# Side-chain replacements in an antibody Fv against a Sulfobacillus Coat F domain-containing protein

A helix uses most of its backbone hydrogen bonds internally, leaving a binder to recognize mainly side chains. The largely helical site on this Coat F domain-containing protein from Sulfobacillus mixes flexible, charged side chains with nonpolar ones, so an antibody must cover the latter without stranding the former.

Target sequence: MGGPDEFERLVWRYQLALDRFNQADSDHFDQVNQELSQTLDALNQYIIQCKRQLGFPVHSTTHPQVARVS

Starting Fv: VH: EVQLVESGGGLVKPGGSLRLSCAASGFTFSSAYMHWVRQTPEKRLEWVATINNNGGNTYFPDSVKGRFTISRDNAKNSLYLQMNSLRAEDTAVYYCARADVSSDPEATDALDVWGQGTTVTVSS VL: DIVMTQTPLSLSVTPGQPASISCKSSQRLTRSRGQAYLNWYLQKPGQSPQLLIYYIKFRDSGVPDRFSGSGSGTDFTLKISRVEAEDVGVYYCMQQQHTPYTFGGGTKVEIK

The predicted pose of the binder on its target:
């Protein structure tokens, strides 16, 4: 389960969380925003780890806090 | 290592109440969403309740809404299901289940750990 | 509520032969990217359910690669490329997309 399949899985997890965030009602907004941030962090951590293991340069972590202006 | 253990099942008359407990170990309980799922005598699986990691959000199907309450005590690594106004159709094996929704790269969001179940029988 | 319909209700499979289980939802689950919270579980005799597949096609840790999931829209499939004795049990699909979360009725797999 490592390698490219793991990257695809993490992207899917993030994109599914994004879909939930875009469909959230007001009762769920804080929860789905937290979930979206968690999934993006998981994806970024994986990317950083892969770059280190392959000897590529590591970017600074840039996660788009998907802040929906209320 | 990761373990969920349900307790509190038993025989109860219609209209009665019962409180189920689920003890968690081997993972960071306060980072997980927790669920109750029941399995009827006909072997159908039914989702019963969800509670988010801090207890701030709960969700129920209409069949139990207003009768069941889900709660958690993160200091005790414990999950609870309070069942009131029990009916014959609530007879089932009740499982607690974990969903890891954290930033752990291995998190699946799915119900990836289930307990052994506790049996609730509602009969006159 | 989203009704999940599994077929067949039971399978009797010769060891080493493939098996295929269908799960249909009463409404579309996949988003435009082809993704959904669609999971598969196995309940072996005398055990609680265990996760096999999540997000349509990703195997949980420790699940053998003879298990694969696929599907889109309302139609989803679990395939076992070569059934082994340890695969006996009841298979359930589950949608975790919309509350109330719902399971299929189950497919019993036996060795003949």
């Amino acid at each position: 389960m490592g390698g490219p399949d793991e990257f695809e899985r993490l992207v899917w997890r993030y994109q599914l969380a994004l879909d939930r965030f875009n469909q959230a009602d007001s009762d769920h907004f804080d929860q789905v925003n937290q979930e979206l941030s968690q999934t993006l962090d998981a994806l970024n951590q994986y990317i950083i780890q892969c770059k280190r293991q392959l000897g590529f340069p590591v970017h600074s972590t840039t996660h788009p806090q998907v802040a929906r202006v209320s | 290592e990761v373990q969920l253990v349900e307790s509190g099942g038993g025989l109860v008359k219609p209209g009665g109440s019962l409180r189920l407990s689920c003890a968690a170990s081997g993972f960071t309980f306060s980072s997980a969403y927790m669920h109750w799922v029941r399995q009827t005598p006909e072997k159908r699986l039914e989702w019963v309740a969800t509670i988010n990691n801090n207890g701030g959000n709960t969700y129920f199907p209409d069949s139990v809404k207003g009768r069941f309450t889900i709660s958690r005590d993160n200091a005790k690594n414990s999950l609870y299901l309070q069942m009131n106004s029990l009916r014959a159709e609530d007879t089932a094996v009740y499982y607690c289940a974990r969903a890891d929704v954290s930033s752990d790269p291995e998190a699946t969001d799915a119900l990836d750990v289930w307990g052994q179940g506790t049996t609730v029988t509602v009969s006159s | 509520d989203i009704v999940m319909t599994q077929t067949p209700l039971s399978l009797s499979v010769t060891p080493g032969q493939p098996a295929s289980i269908s799960c249909k939802s009463s409404q579309r689950l996949t988003r435009s990217r082809g993704q959904a919270y669609l999971n598969w579980y196995l309940q072996k005799p005398g055990q609680s359910p265990q996760l096999l597949i999540y997000y349509i096609k990703f195997r949980d840790s420790g699940v053998p690669d003879r298990f694969s999931g696929s599907g889109s829209g309302t139609d989803f499939t679990l395939k076992i490329s070569r059934v082994e004795a340890e695969d006996v049990g009841v298979y359930y699909c589950m949608q975790q997309q919309h509350t109330p979360y719902t399971f299929g009725g189950g497919t019993k797999v036996e060795i003949k």

Every structure and binding outcome here comes from computation, and none from measurement. Binder residues carry HC (heavy chain) or LC (light chain), and unprefixed residues belong to the target. Numbering is sequential along each chain. Each mutant is compared with the baseline, the best design so far.

## 1. HC V101L

After HC V101L, the Fv is predicted to bind more loosely. In CDR-H3, HC V101 hydrogen-bonds to R13 through its backbone, whereas the mutant cannot be placed reliably on the target. Leucine has the same backbone, so its longer side chain may crowd the loop.

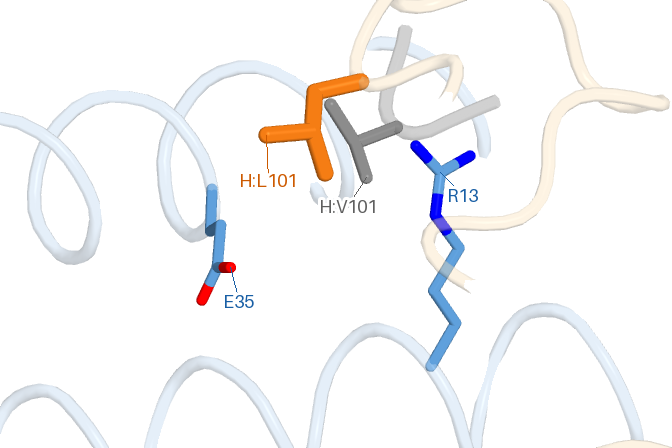
HC V101L beside R13 and E35, with the old side chain gray, the new one orange and target residues blue. The close-ups each come from a single predicted structure, whose polar contacts are dashed; the text follows the consensus of the predictions, so the two can differ.

## 2. LC Q35A

LC Q35A is neutral for predicted binding. The CDR-L1 glutamine lies against W12 and L16 and hydrogen-bonds to Q15. Alanine keeps the nonpolar contacts and loses the hydrogen bond, which therefore seems dispensable. The baseline is unchanged.

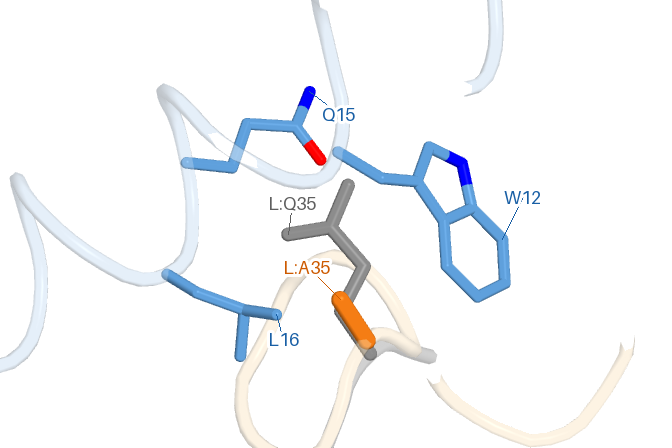
LC Q35A with W12, Q15 and L16.

## 3. LC R33K

Introducing LC R33K gives no real shift in computed binding. The CDR-L1 arginine rests on Q15 and forms a salt bridge with D19, while lysine only grazes W12 and Q15. Elsewhere, HC Y33 gains packing against E35, and HC E106 approaches the like-charged E6. The bridge appears inessential here, but the baseline keeps arginine.

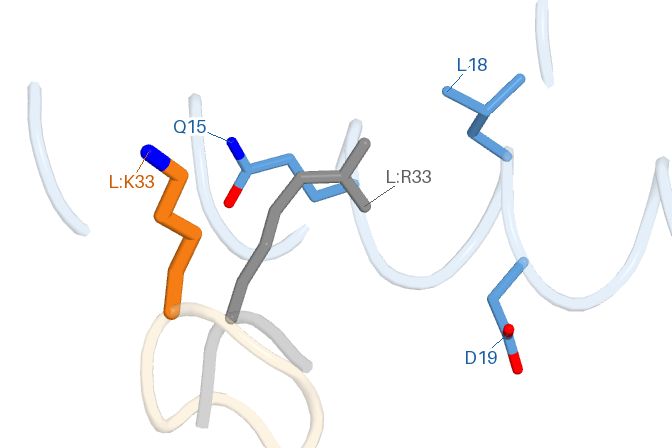
LC R33K with Q15, L18 and D19.

## 4. HC V101A

With HC V101A in place, modelled binding stays level. Alanine preserves the backbone hydrogen bond to R13, and HC Y33 gains packing against E35. Together with the leucine result, this suggests that the position tolerates shrinking better than growth. Valine stays.

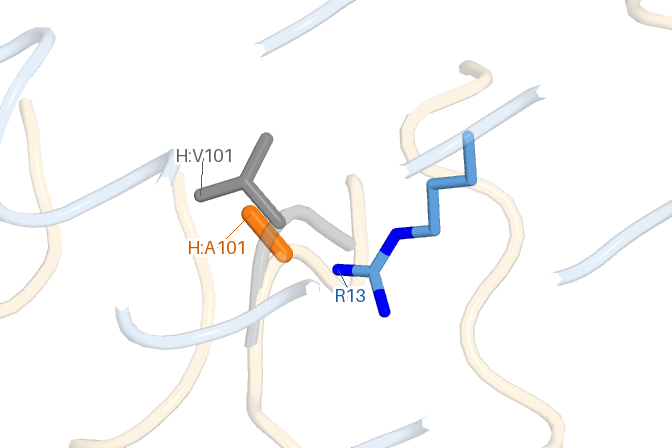
HC V101A with R13.

## 5. HC S102I

For HC S102I, predicted affinity decreases relative to the baseline. This CDR-H3 serine also hydrogen-bonds to R13 through its backbone, and the mutant has no dependable binding geometry. A bulky, β-branched residue may disturb the loop shape that presents this backbone.

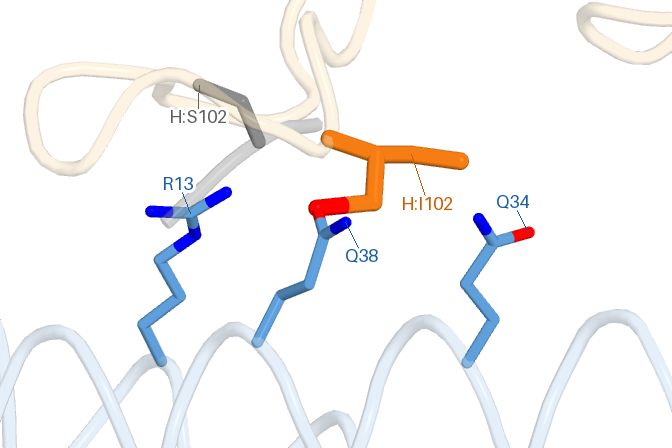
HC S102I with R13, Q34 and Q38.

## 6. HC T108V

HC T108V is predicted to render the Fv more potent at binding than the baseline. The CDR-H3 threonine only brushes R9, and valine makes no persistent target contact. HC Y33 gains packing against E35 and LC Y55 against W12, while HC D109 loses its packing and salt bridge with R13, and LC Q35 its hydrogen bond to Q15.

These contacts do not readily explain the gain. Exchanging a hydroxyl for a methyl may help the loop pack internally. This mutant becomes the baseline.

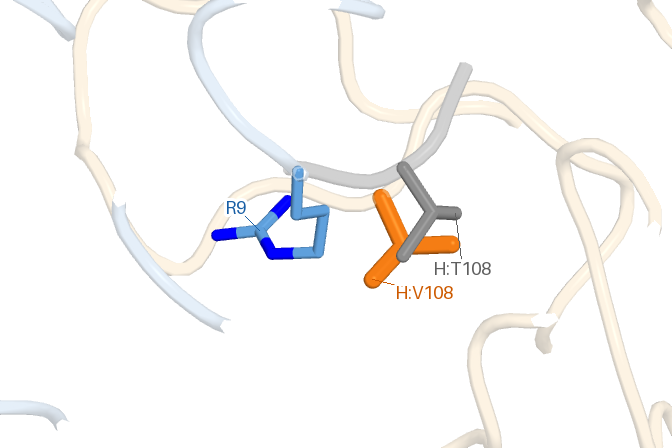
HC T108V with R9.

## 7. LC Q35N

After LC Q35N, the Fv is expected to bind far more loosely. The baseline glutamine lies against W12 and L16, and the mutant yields no trustworthy complex. Asparagine is a methylene shorter, which may put its polar amide against this nonpolar patch.

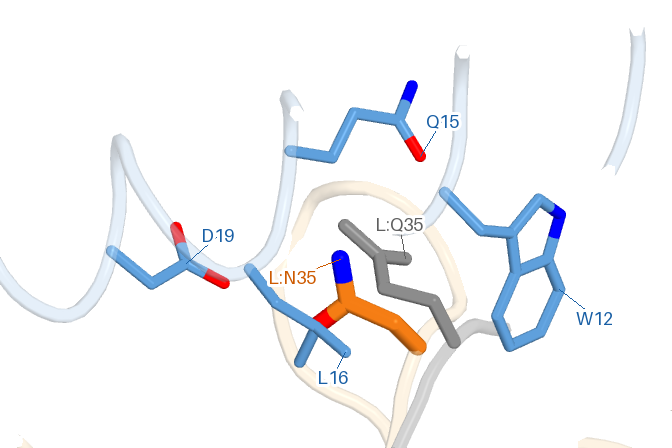
LC Q35N with W12, Q15, L16 and D19.

## 8. LC Y54K

LC Y54K is strongly unfavorable for predicted binding. This framework tyrosine lies against R9, whereas the mutant's placement is uncertain. Lysine removes an aromatic surface suited to arginine and plausibly adds charge repulsion.

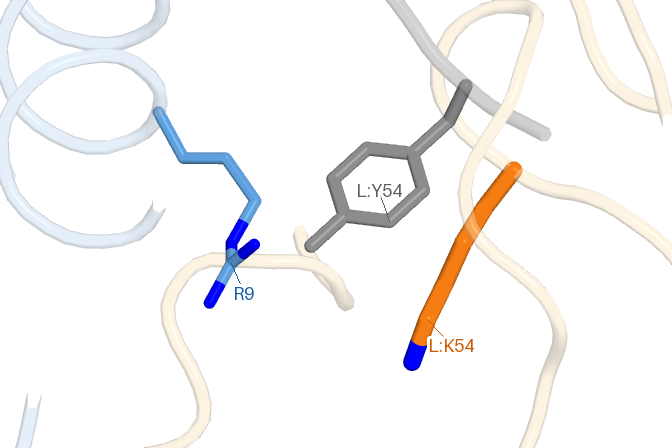
LC Y54K with R9.

## 9. HC P105L

Introducing HC P105L brings a steep decline in computed binding. The CDR-H3 proline nestles against A42, Q45 and Y46, and its backbone hydrogen-bonds to R9. No reliable arrangement emerges with leucine, which may be both too bulky for this space and too flexible to hold the turn.

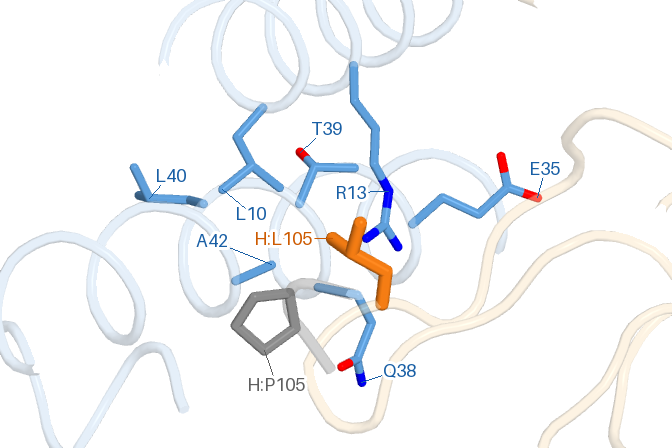
HC P105L laid onto the earlier design's pose, with L10, R13, E35, Q38, T39, L40 and A42.

## 10. LC Q35H

With LC Q35H in place, modelled binding falls sharply. Glutamine's contacts with W12 and L16 give way to a poorly defined complex. Histidine, like asparagine, branches into a polar group close to the backbone, which may fit badly here. Alanine, tolerated on the earlier baseline, has no such group.

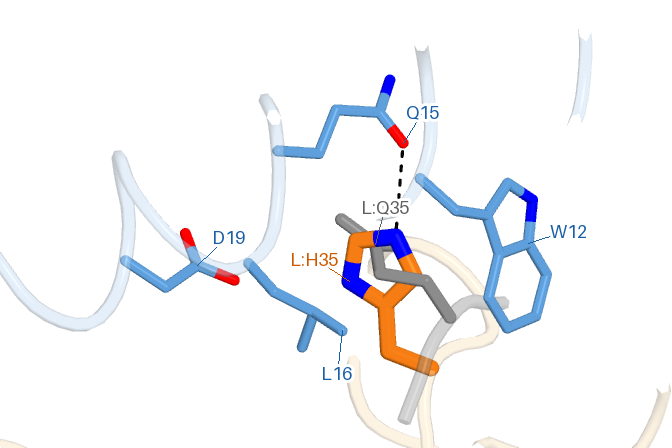
LC Q35H with W12, Q15, L16 and D19.

## 11. LC H98Y

For LC H98Y, predicted affinity roughly matches the baseline. Either ring in CDR-L3 only skims Q23, suggesting a peripheral position. HC P105 gains contact with L10 without evident benefit, and histidine stays.

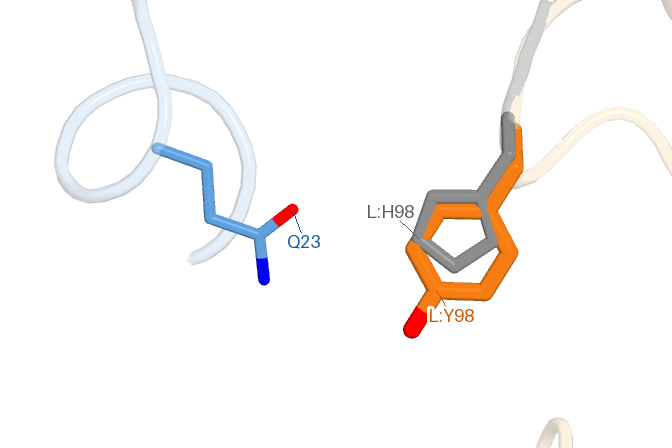
LC H98Y with Q23.

## 12. HC Y33F + HC D100P

HC Y33F + HC D100P is predicted to render the Fv far less potent at binding. In CDR-H1, HC Y33 packs against and hydrogen-bonds to Q31 and E35, while HC D100 in CDR-H3 scarcely reaches R13. The mutant cannot be positioned with confidence. Phenylalanine lacks the hydroxyl and proline may distort the loop, but their effects cannot be separated.

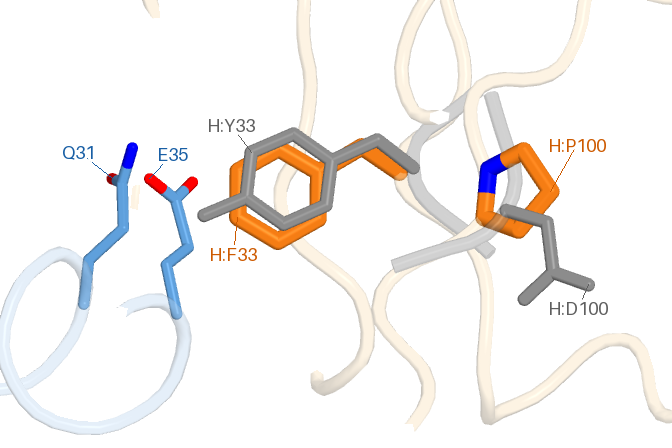
HC Y33F + HC D100P with Q31 and E35.

## 13. HC Y59F + HC D100S

After HC Y59F + HC D100S, the Fv is expected to bind much more loosely. In the baseline, HC Y59 of CDR-H2 rests on H28 and HC D100 grazes R13; the mutant's contacts are unresolved. This mutant and the previous one both remove the aspartate, hinting that it supports CDR-H3, although neither isolates it.

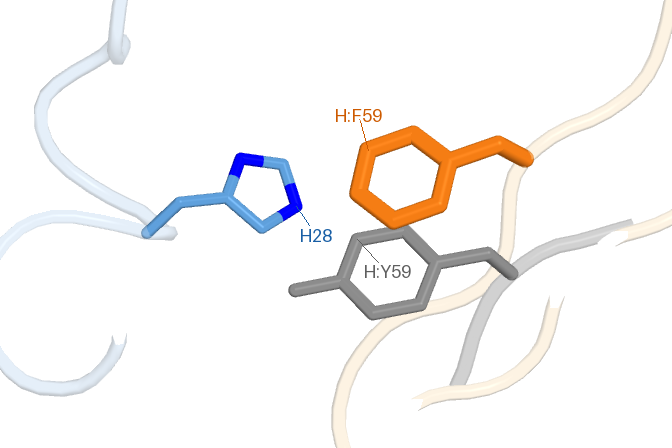
HC Y59F with H28.

## 14. HC Y33N + LC Q96E

HC Y33N + LC Q96E is strongly favorable for predicted binding. HC N33 still hydrogen-bonds to E35 but gives up the tyrosine's packing and its bond to Q31. In CDR-L3, LC E96 makes a backbone hydrogen bond to R20, where the baseline glutamine has no lasting contact. Elsewhere, HC N57 bonds to the D27 backbone, HC V101 meets E35 and HC D109 regains its salt bridge with R13, while LC Y37 loses a hydrogen bond to R20.

The smaller asparagine may let neighboring loops settle closer, and glutamate may complement the charge of R20. Neither can be credited alone, and both enter the baseline.

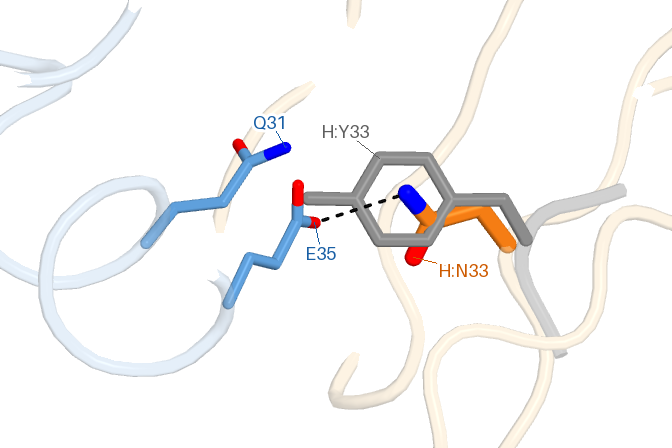
HC Y33N with Q31 and E35.

## 15. HC A107V

Introducing HC A107V produces a large decline in computed binding. The CDR-H3 alanine hydrogen-bonds to R9 through its backbone, and the mutant finds no convincing orientation. Valine's extra methyl groups may not fit where the loop meets the helices.

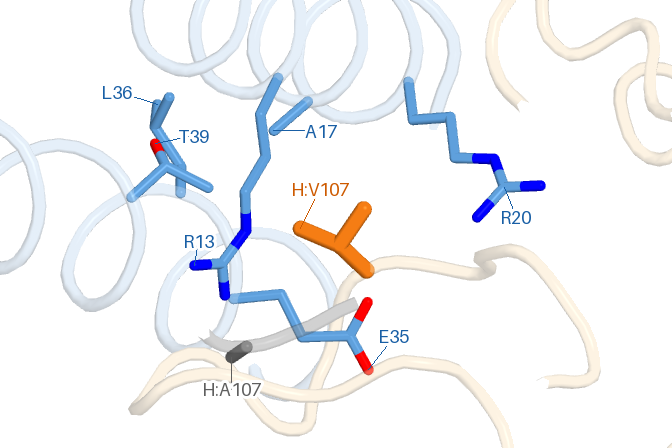
HC A107V laid onto the earlier design's pose, with R13, A17, R20, E35, L36 and T39.

## 16. LC R31N

With LC R31N in place, modelled binding rises. The CDR-L1 arginine packs against D19 and forms a salt bridge with it, whereas asparagine offers a hydrogen bond. LC R33 now takes over the bridge and rests on Q15, and LC Y37 bonds to the L16 backbone. Lost are the HC D109 bridge to R13 and the packing of HC P105 against A42 and LC Y55 against R9. A short, neutral residue may relieve competition between neighboring arginines for D19. The replacement is kept.

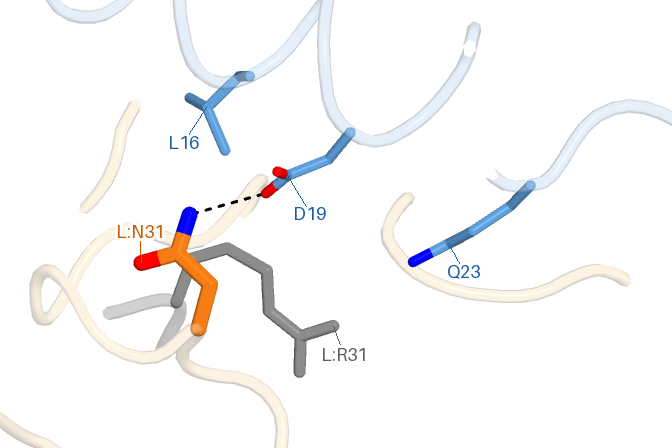
LC R31N with L16, D19 and Q23.

## Final design and site preferences

The best design carries HC Y33N + HC T108V + LC R31N + LC Q96E. It is predicted to bind far better than the start, with a confidently modelled interface.

Final Fv: VH: EVQLVESGGGLVKPGGSLRLSCAASGFTFSSANMHWVRQTPEKRLEWVATINNNGGNTYFPDSVKGRFTISRDNAKNSLYLQMNSLRAEDTAVYYCARADVSSDPEAVDALDVWGQGTTVTVSS VL: DIVMTQTPLSLSVTPGQPASISCKSSQRLTNSRGQAYLNWYLQKPGQSPQLLIYYIKFRDSGVPDRFSGSGSGTDFTLKISRVEAEDVGVYYCMQEQHTPYTFGGGTKVEIK

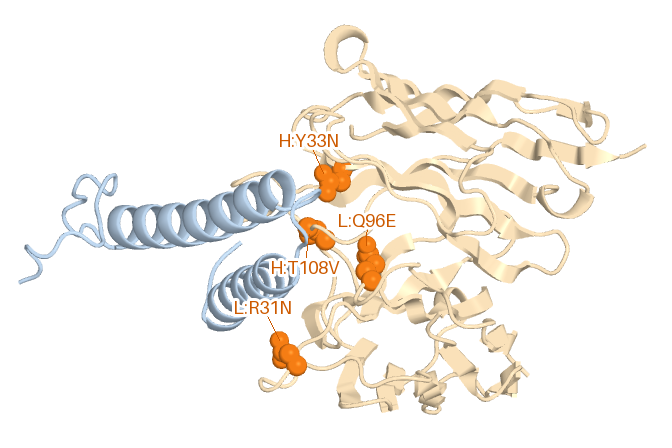
The final complex, with the target pale blue, the binder pale orange and side chains that differ from the start as orange spheres.

The predictions favor a CDR-H3 that presents its backbone to the target's arginines, with HC V101 and HC S102 meeting R13, and HC P105 and HC A107 meeting R9. These positions suit compact residues, and nearby HC V108 is preferred to threonine. Light-chain aromatics complete the cover: LC Y54, LC Y55 and LC F58 lie over R9, W12, R13 and L16, and LC Y37 reaches R20.

Polar partners suit the remaining surface. D19 is best served by neutral LC N31 beside cationic LC R33, while HC N33 at E35 and LC E96 at R20 are favored as a pair. The predictions disfavor added bulk at the CDR-H3 backbone contacts, lysine in place of LC Y54, and asparagine or histidine in place of LC Q35. More tentatively, they argue against replacing HC D100.